# Side-chain preferences at the interface of a minibinder with a CdiI immunity protein domain

The target is a CdiI immunity protein domain-containing protein, modelled with this sequence: MPITNQQVTEHAFLQPLYEDAYFPDHLLDEGRAILHRLCERIEAEKPSDLAALYVLSHAATEEFNALEEKLEAAGSEIETVAREEIAEDFWFLATAYGFADVDVEEMIEPRNW

The starting minibinder has 63 residues: SKNRRLFVSINDDIEDYLREKINELGEKEGFSPKTTDFLFRAVLKIAIAILKFIFKILGLDDR

Structure prediction before any mutation:
């Protein structure tokens, strides 16, 4: 199902990382896909509270755990800059769906990055 | 390159340091976890920007 939230469809997820050659574009594309799928799940499942949102965000975080391994194999990594950009985009999409009181550290709690 | 590894290493150390000290400050001052996290992220973003600028001035960046 296509995303309908206009804030989300107009947002260039992870855009600052694309300006850094340290991060291969095709792996950043995979990161964007993770975040887009999270948005699709939020629209489809309509989590009613933060606990329900965190179930969805934890699954997306586990996908970023797998992406970290691909980044490392390519000579890159989710380091401080990428970690903060990913966290900001988790915060962004949560607020775009009305979860203004979200705890970003909880959203990405199961990260190994 | 060795310059990229240095940049990454310094940023990781800065992040670890700030997380520890900002959390200590938040507990001391009675900040909510949300306020403490906001302060940590704001300070870290500034520190990263400063380090990026320093690396650019010194000719150590990869771009």

The site is largely acidic. It comprises a helical stretch of the target running from T80 through R83, E84 and E88 to W91, a loop carrying D20 and Y22, and a region spanning D101 to R111. All structures and binding effects described here are computed, and none has been measured.

Each variant is compared with the reference, the best design up to that point. Substitutions always refer to the binder, and target residues are identified as such.

## Contacts around target T80 and E84

The first variant, R4→G + R41→H, alters both binder helices. In helix 1, R4 forms a salt bridge with target D20 and lies against target Y22; in helix 2, R41 pairs with target E84. The variant comes out behind in the prediction and has no reliable placement on the target. Losing the R4 side chain may contribute, although the two substitutions are not separated.

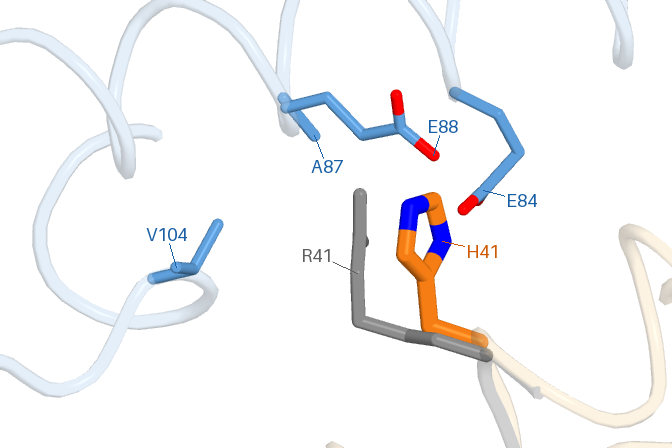
R41→H overlaid on the reference pose, with the old side chain in gray, the new one in orange and target E84, A87, E88 and V104 in blue. Only one of the repeated predictions is pictured each time, with dashes for its possible hydrogen bonds; the discussion ignores those that don't recur across predictions.

D12→F replaces a helix 1 aspartate that hydrogen bonds to the backbone and side chain of target T80. It is predicted to be tolerated, with no clear change, and the reference stands. F12 rests against target E79, perhaps offsetting the lost hydrogen bonds and a lost contact between F7 and target V81.

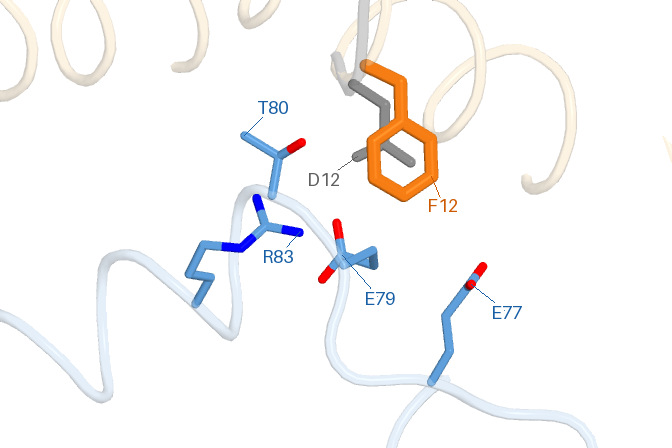
D12→F beside target E77, E79, T80 and R83.

D12→P + L44→I removes the same hydrogen bonds and reshapes a helix 2 leucine touching target T80 and E84. The pair is computed to be highly unfavorable, and no dependable complex emerges. Proline probably disturbs helix 1, though isoleucine may also fit poorly.

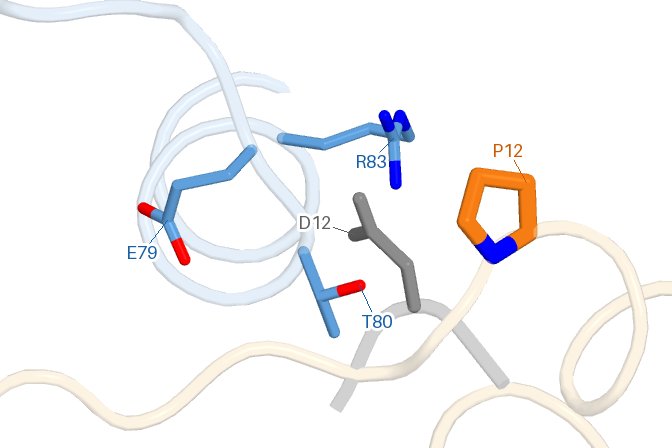
D12→P overlaid on the reference pose, near target E79, T80 and R83.

In F7→L + R41→H, the residues replaced contact target V81 and E84, respectively. This variant comes out ahead in the prediction and becomes the reference. H41 hydrogen bonds to target E84, while L7 makes no stable contact and I48 leaves target T80. Histidine therefore seems the likelier source of the gain, but this pair cannot establish that.

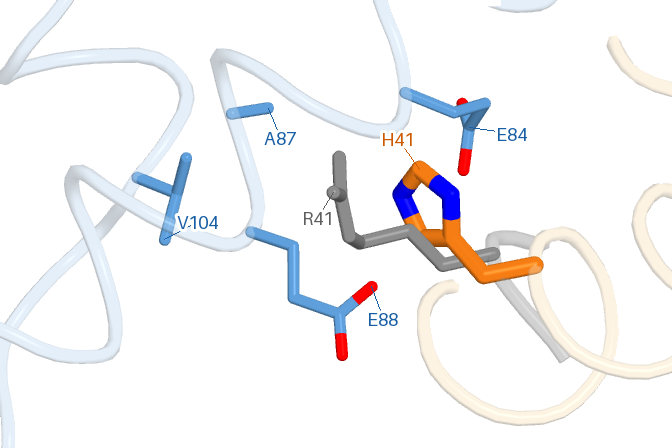
R41→H among target E84, A87, E88 and V104.

D12→N + E15→M neutralizes two helix 1 residues that hydrogen bond to target T80. E15 also pairs with target R83, while lying near the like charge of target E84. The variant is expected to be a much weaker binder. Its position on the target is uncertain, possibly because the polar network around target T80 is disrupted.

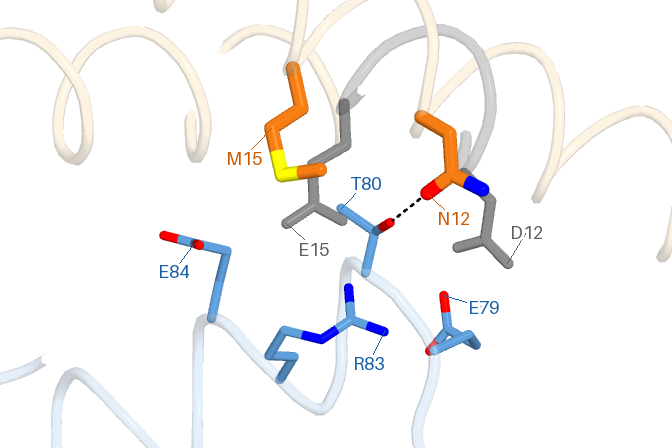
D12→N + E15→M with target E79, T80, R83 and E84.

E15→L changes only the glutamate facing target T80 and R83. It is predicted to be severely damaging, again without a well-defined complex. A purely aliphatic side chain seems a poor match for these polar surroundings.

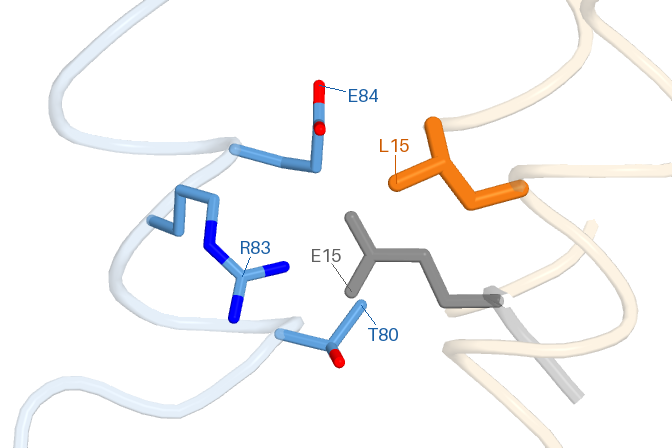
E15→L beside target T80, R83 and E84.

L44→K introduces a positive charge where leucine meets target T80 and E84. The prediction puts it far behind, with no trustworthy binding geometry. Despite the neighboring acid, this position probably calls for nonpolar packing, since burying a charge costs favorable interactions with water.

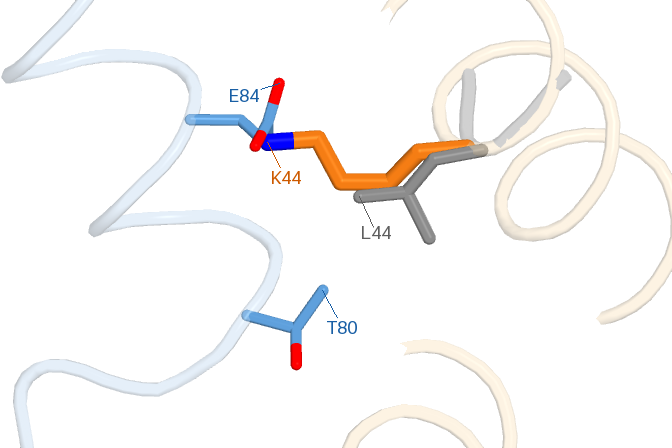
L44→K overlaid on the reference pose, against target T80 and E84.

## The two helices and the C-terminal loop

E15→Y + R63→P replaces the partner of target T80 and R83, along with the terminal loop residue that hydrogen bonds to the backbone of target E19. The combination is predicted to be highly advantageous, and both substitutions are carried forward. Y15 lies against target T80 and R83, P63 touches target A21, and binder R19 gains a salt bridge with target E105. Tyrosine plausibly supplies a broad packing surface while relieving repulsion from target E84, although proline may share the credit.

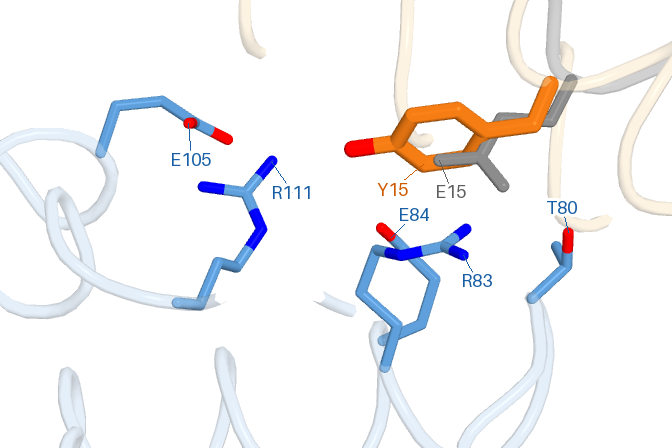
E15→Y with target T80, R83, E84, E105 and R111.

F40→R + P63→L alters a helix 2 phenylalanine with no lasting target contact and the proline beside target A21. The result is computed to be strongly unfavorable and cannot be placed reliably. Interface contacts offer little explanation; F40 may support the binder's own fold.

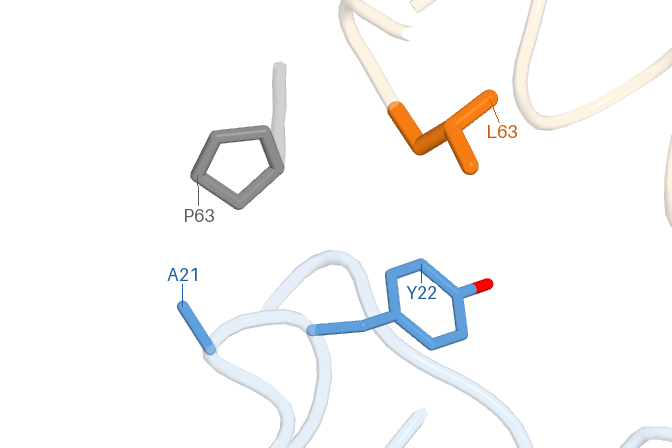
P63→L near target A21 and Y22.

R4→A + Y15→E shortens the arginine at target D20 and Y22 and removes the ring from target T80 and R83. A much weaker binder is expected. A4 only grazes target Y22, and R19 loses its salt bridge. E15 recovers its bonds to target T80 and R83 but again sits near target E84. Lost anchoring and renewed repulsion may both matter.

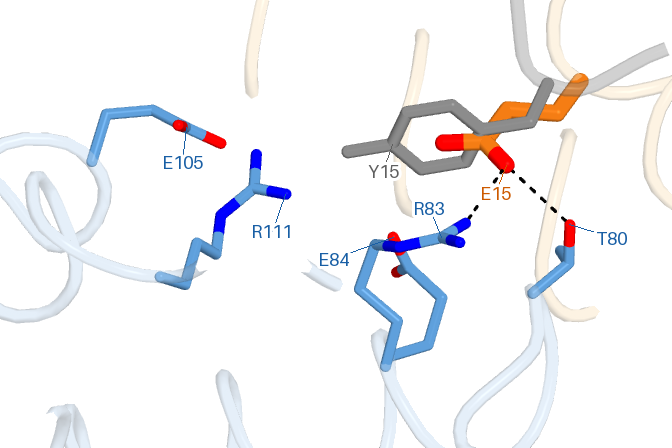
Y15→E with target T80, R83, E84, E105 and R111.

L44→E + K45→A changes the leucine against target T80 and E84 and the adjacent lysine, which pairs with target E88. The variant falls far behind in the prediction, and its binding mode is unresolved. Adding an acid while removing a base probably sets helix 2 at odds with this acidic surface.

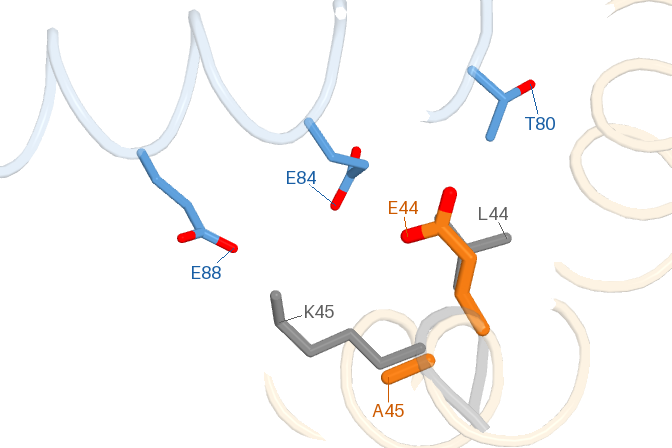
L44→E + K45→A overlaid on the reference pose, near target T80, E84 and E88.

L7→F returns phenylalanine to a helix 1 position where leucine has no consistent partner. It is computed to be favorable and enters the reference. The ring reaches target V81; elsewhere, K34 and D37 meet target D103, and P63 leaves target A21. The larger side chain likely packs better, which also points to H41 as the useful half of F7→L + R41→H.

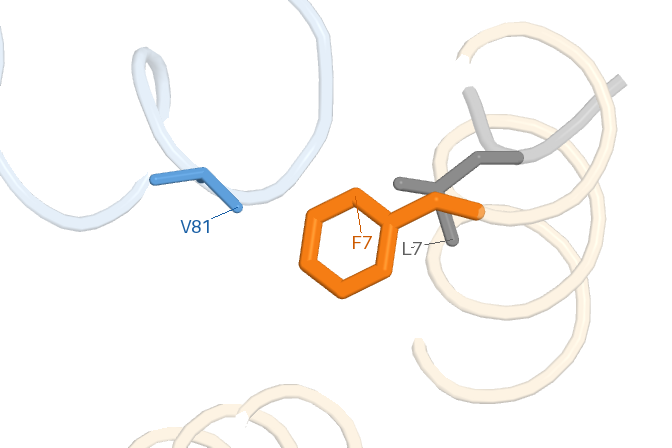
L7→F beside target V81.

D12→E + K34→T lengthens the acid bonded to target T80 and shortens a helix 2 residue touching target V102 and D103. Expected to be a stronger binder, this variant becomes the reference. E12 keeps the hydrogen bonds and adds a salt bridge with target R83, while T34 still touches target D103. Glutamate's extra reach is a plausible cause, though its effect is not isolated.

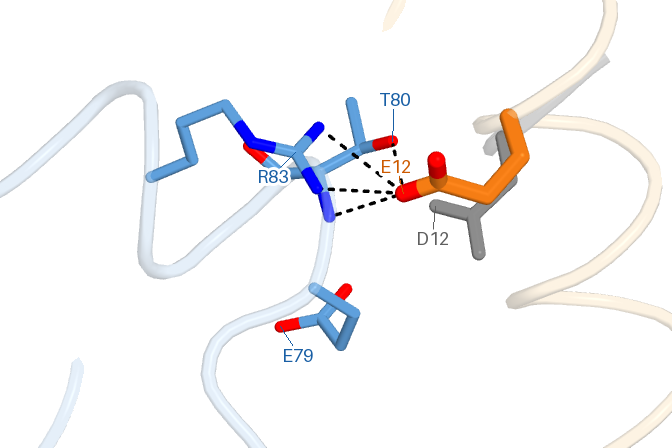
D12→E with target E79, T80 and R83.

## The surface around target E105

H41→R replaces a histidine that hydrogen bonds to target E84 and E105 and nestles against target E84 and V104. The substitution is predicted to be very damaging. Arginine forms salt bridges with both acids, but contact with target V104 disappears, as does the packing of T34 and D37. The compact ring appears to let helix 2 seat in a way that added charge cannot make up for.

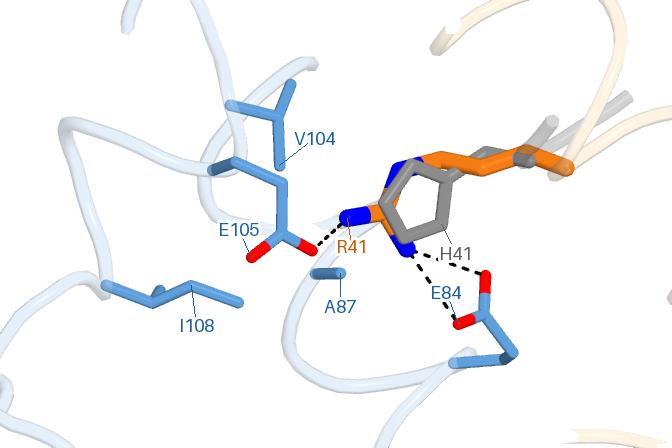
H41→R among target E84, A87, V104, E105 and I108.

D37→G removes a helix 2 aspartate that rests against target D103 and E105 despite their like charge. It comes out behind in the prediction. Glycine holds no contact, T34 shifts to the backbone of target D101, and K52 leaves target V81. Lost packing and a more flexible helix may outweigh any relief of repulsion.

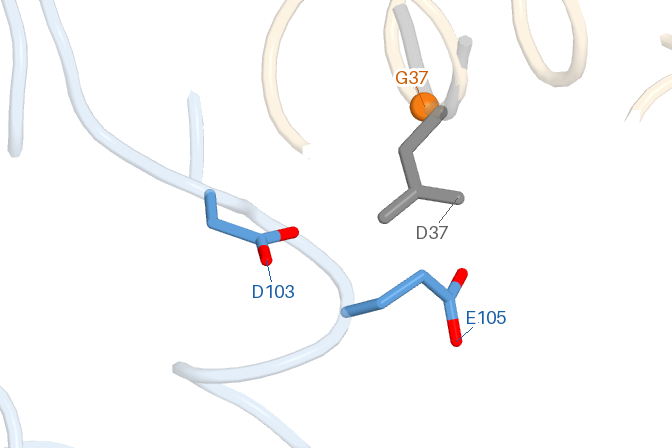
D37→G beside target D103 and E105.

N11→A + H41→R changes a helix 1 asparagine touching target T80 and the histidine at target E84, V104 and E105. This pair is computed to be highly unfavorable. A11 preserves both the packing and the backbone hydrogen bond to target T80, whereas R41 again forms salt bridges as T34 leaves target D103. Given its effect alone, arginine could account for the decline.

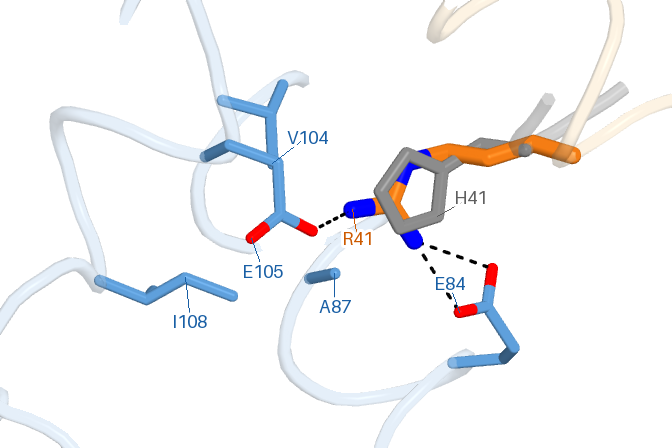
H41→R in the paired variant, with target E84, A87, V104, E105 and I108.

Y15→F + R19→I removes a hydroxyl that now hydrogen bonds to target R111, together with the helix 1 salt bridge to target E105. Binding is expected to be far weaker. F15 still lies against target T80 and R83, but I19 finds no stable partner, and T34 and D37 lose their packing. Either or both of the polar links may help hold this side of the interface.

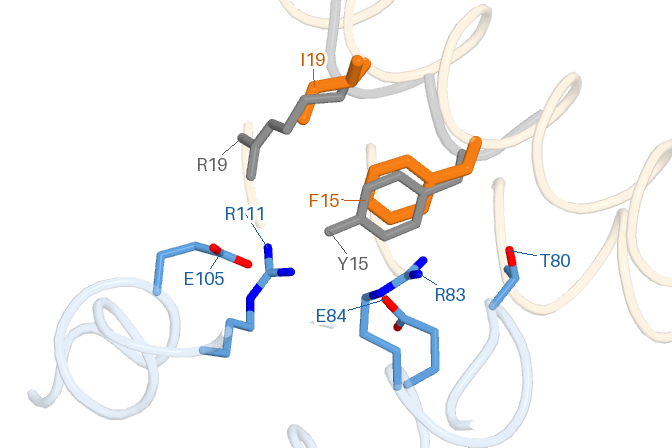
Y15→F + R19→I with target T80, R83, E84, E105 and R111.

## Charged contacts at target E85, E88 and D20

H41→K + K45→N replaces the histidine at target E84, V104 and E105 and a lysine now bridging target E85 and E88. The prediction places the variant far behind. K41 touches target E84 and pairs with target E88, while N45 merely brushes target E84. The relocated charge apparently cannot replace the contacts of both original residues.

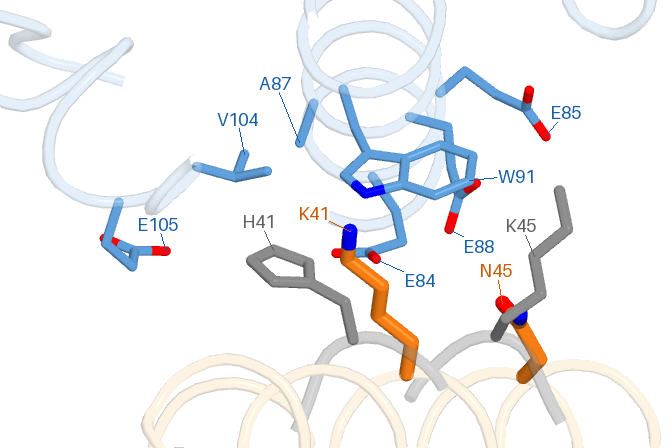
H41→K + K45→N among target E84, E85, E88, W91, V104 and E105.

R4→I + K45→S exchanges the residues that form salt bridges with target D20 and with target E85 and E88. The change is predicted to be damaging. I4 retains contact with target Y22, and S45 hydrogen bonds to target E84 and E88, suggesting that neutral contacts only partly replace charge pairing at one or both positions.

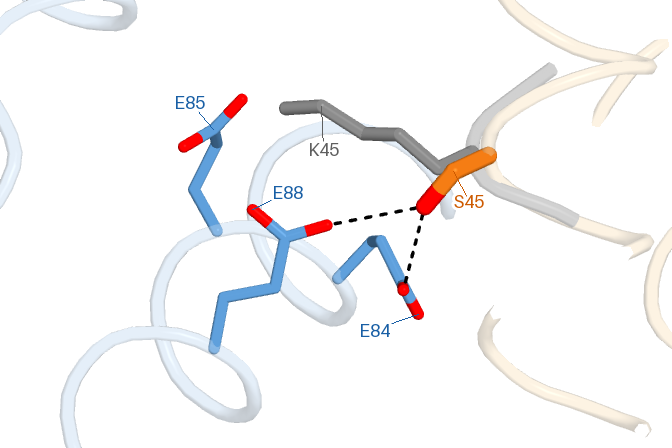
K45→S beside target E84, E85 and E88.

## The interface as a whole

The best design carries D12→E + E15→Y + K34→T + R41→H + R63→P and comes out far ahead of the start in the prediction, with a confidently modelled interface.

Its sequence is: SKNRRLFVSINEDIYDYLREKINELGEKEGFSPTTTDFLFHAVLKIAIAILKFIFKILGLDDP

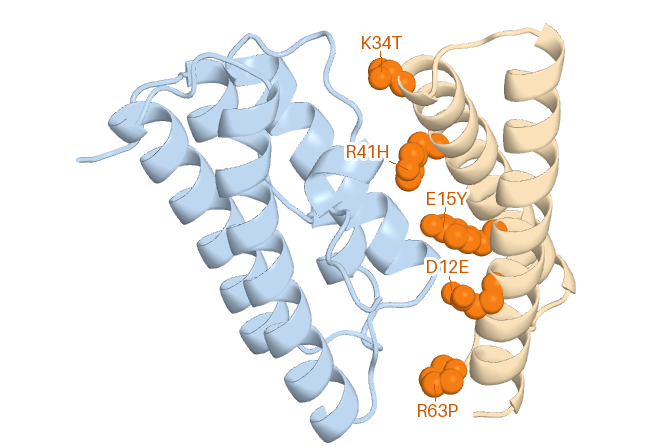
The final complex, with the target in pale blue, the binder in pale orange and side chains that differ from the start as orange spheres.

Along helix 1, the predictions favor phenylalanine at position 7 against target V81, glutamate at 12 reaching target T80 and R83, and tyrosine at 15, whose ring covers those same residues while its hydroxyl meets target R111. Arginines at 4 and 19 flank these contacts and pair with target D20 and E105. Along helix 2, they favor a compact histidine at 41 between target E84, V104 and E105, a nonpolar leucine at 44, a side chain able to pack at 37, and lysine at 45 for target E85 and E88. Single substitutions support F7, D37, H41 and L44, whereas the other preferences rest on paired changes.

The predictions disfavor leucine at 15, glycine at 37, arginine at 41 and charge at 44. With less certainty, they also argue against proline at 12 and against removing the basic residues at 4, 19 and 45. Although the target surface is acidic, positive charge appears useful mainly at the flanks of the modelled interface, while fit matters more at positions 41 and 44.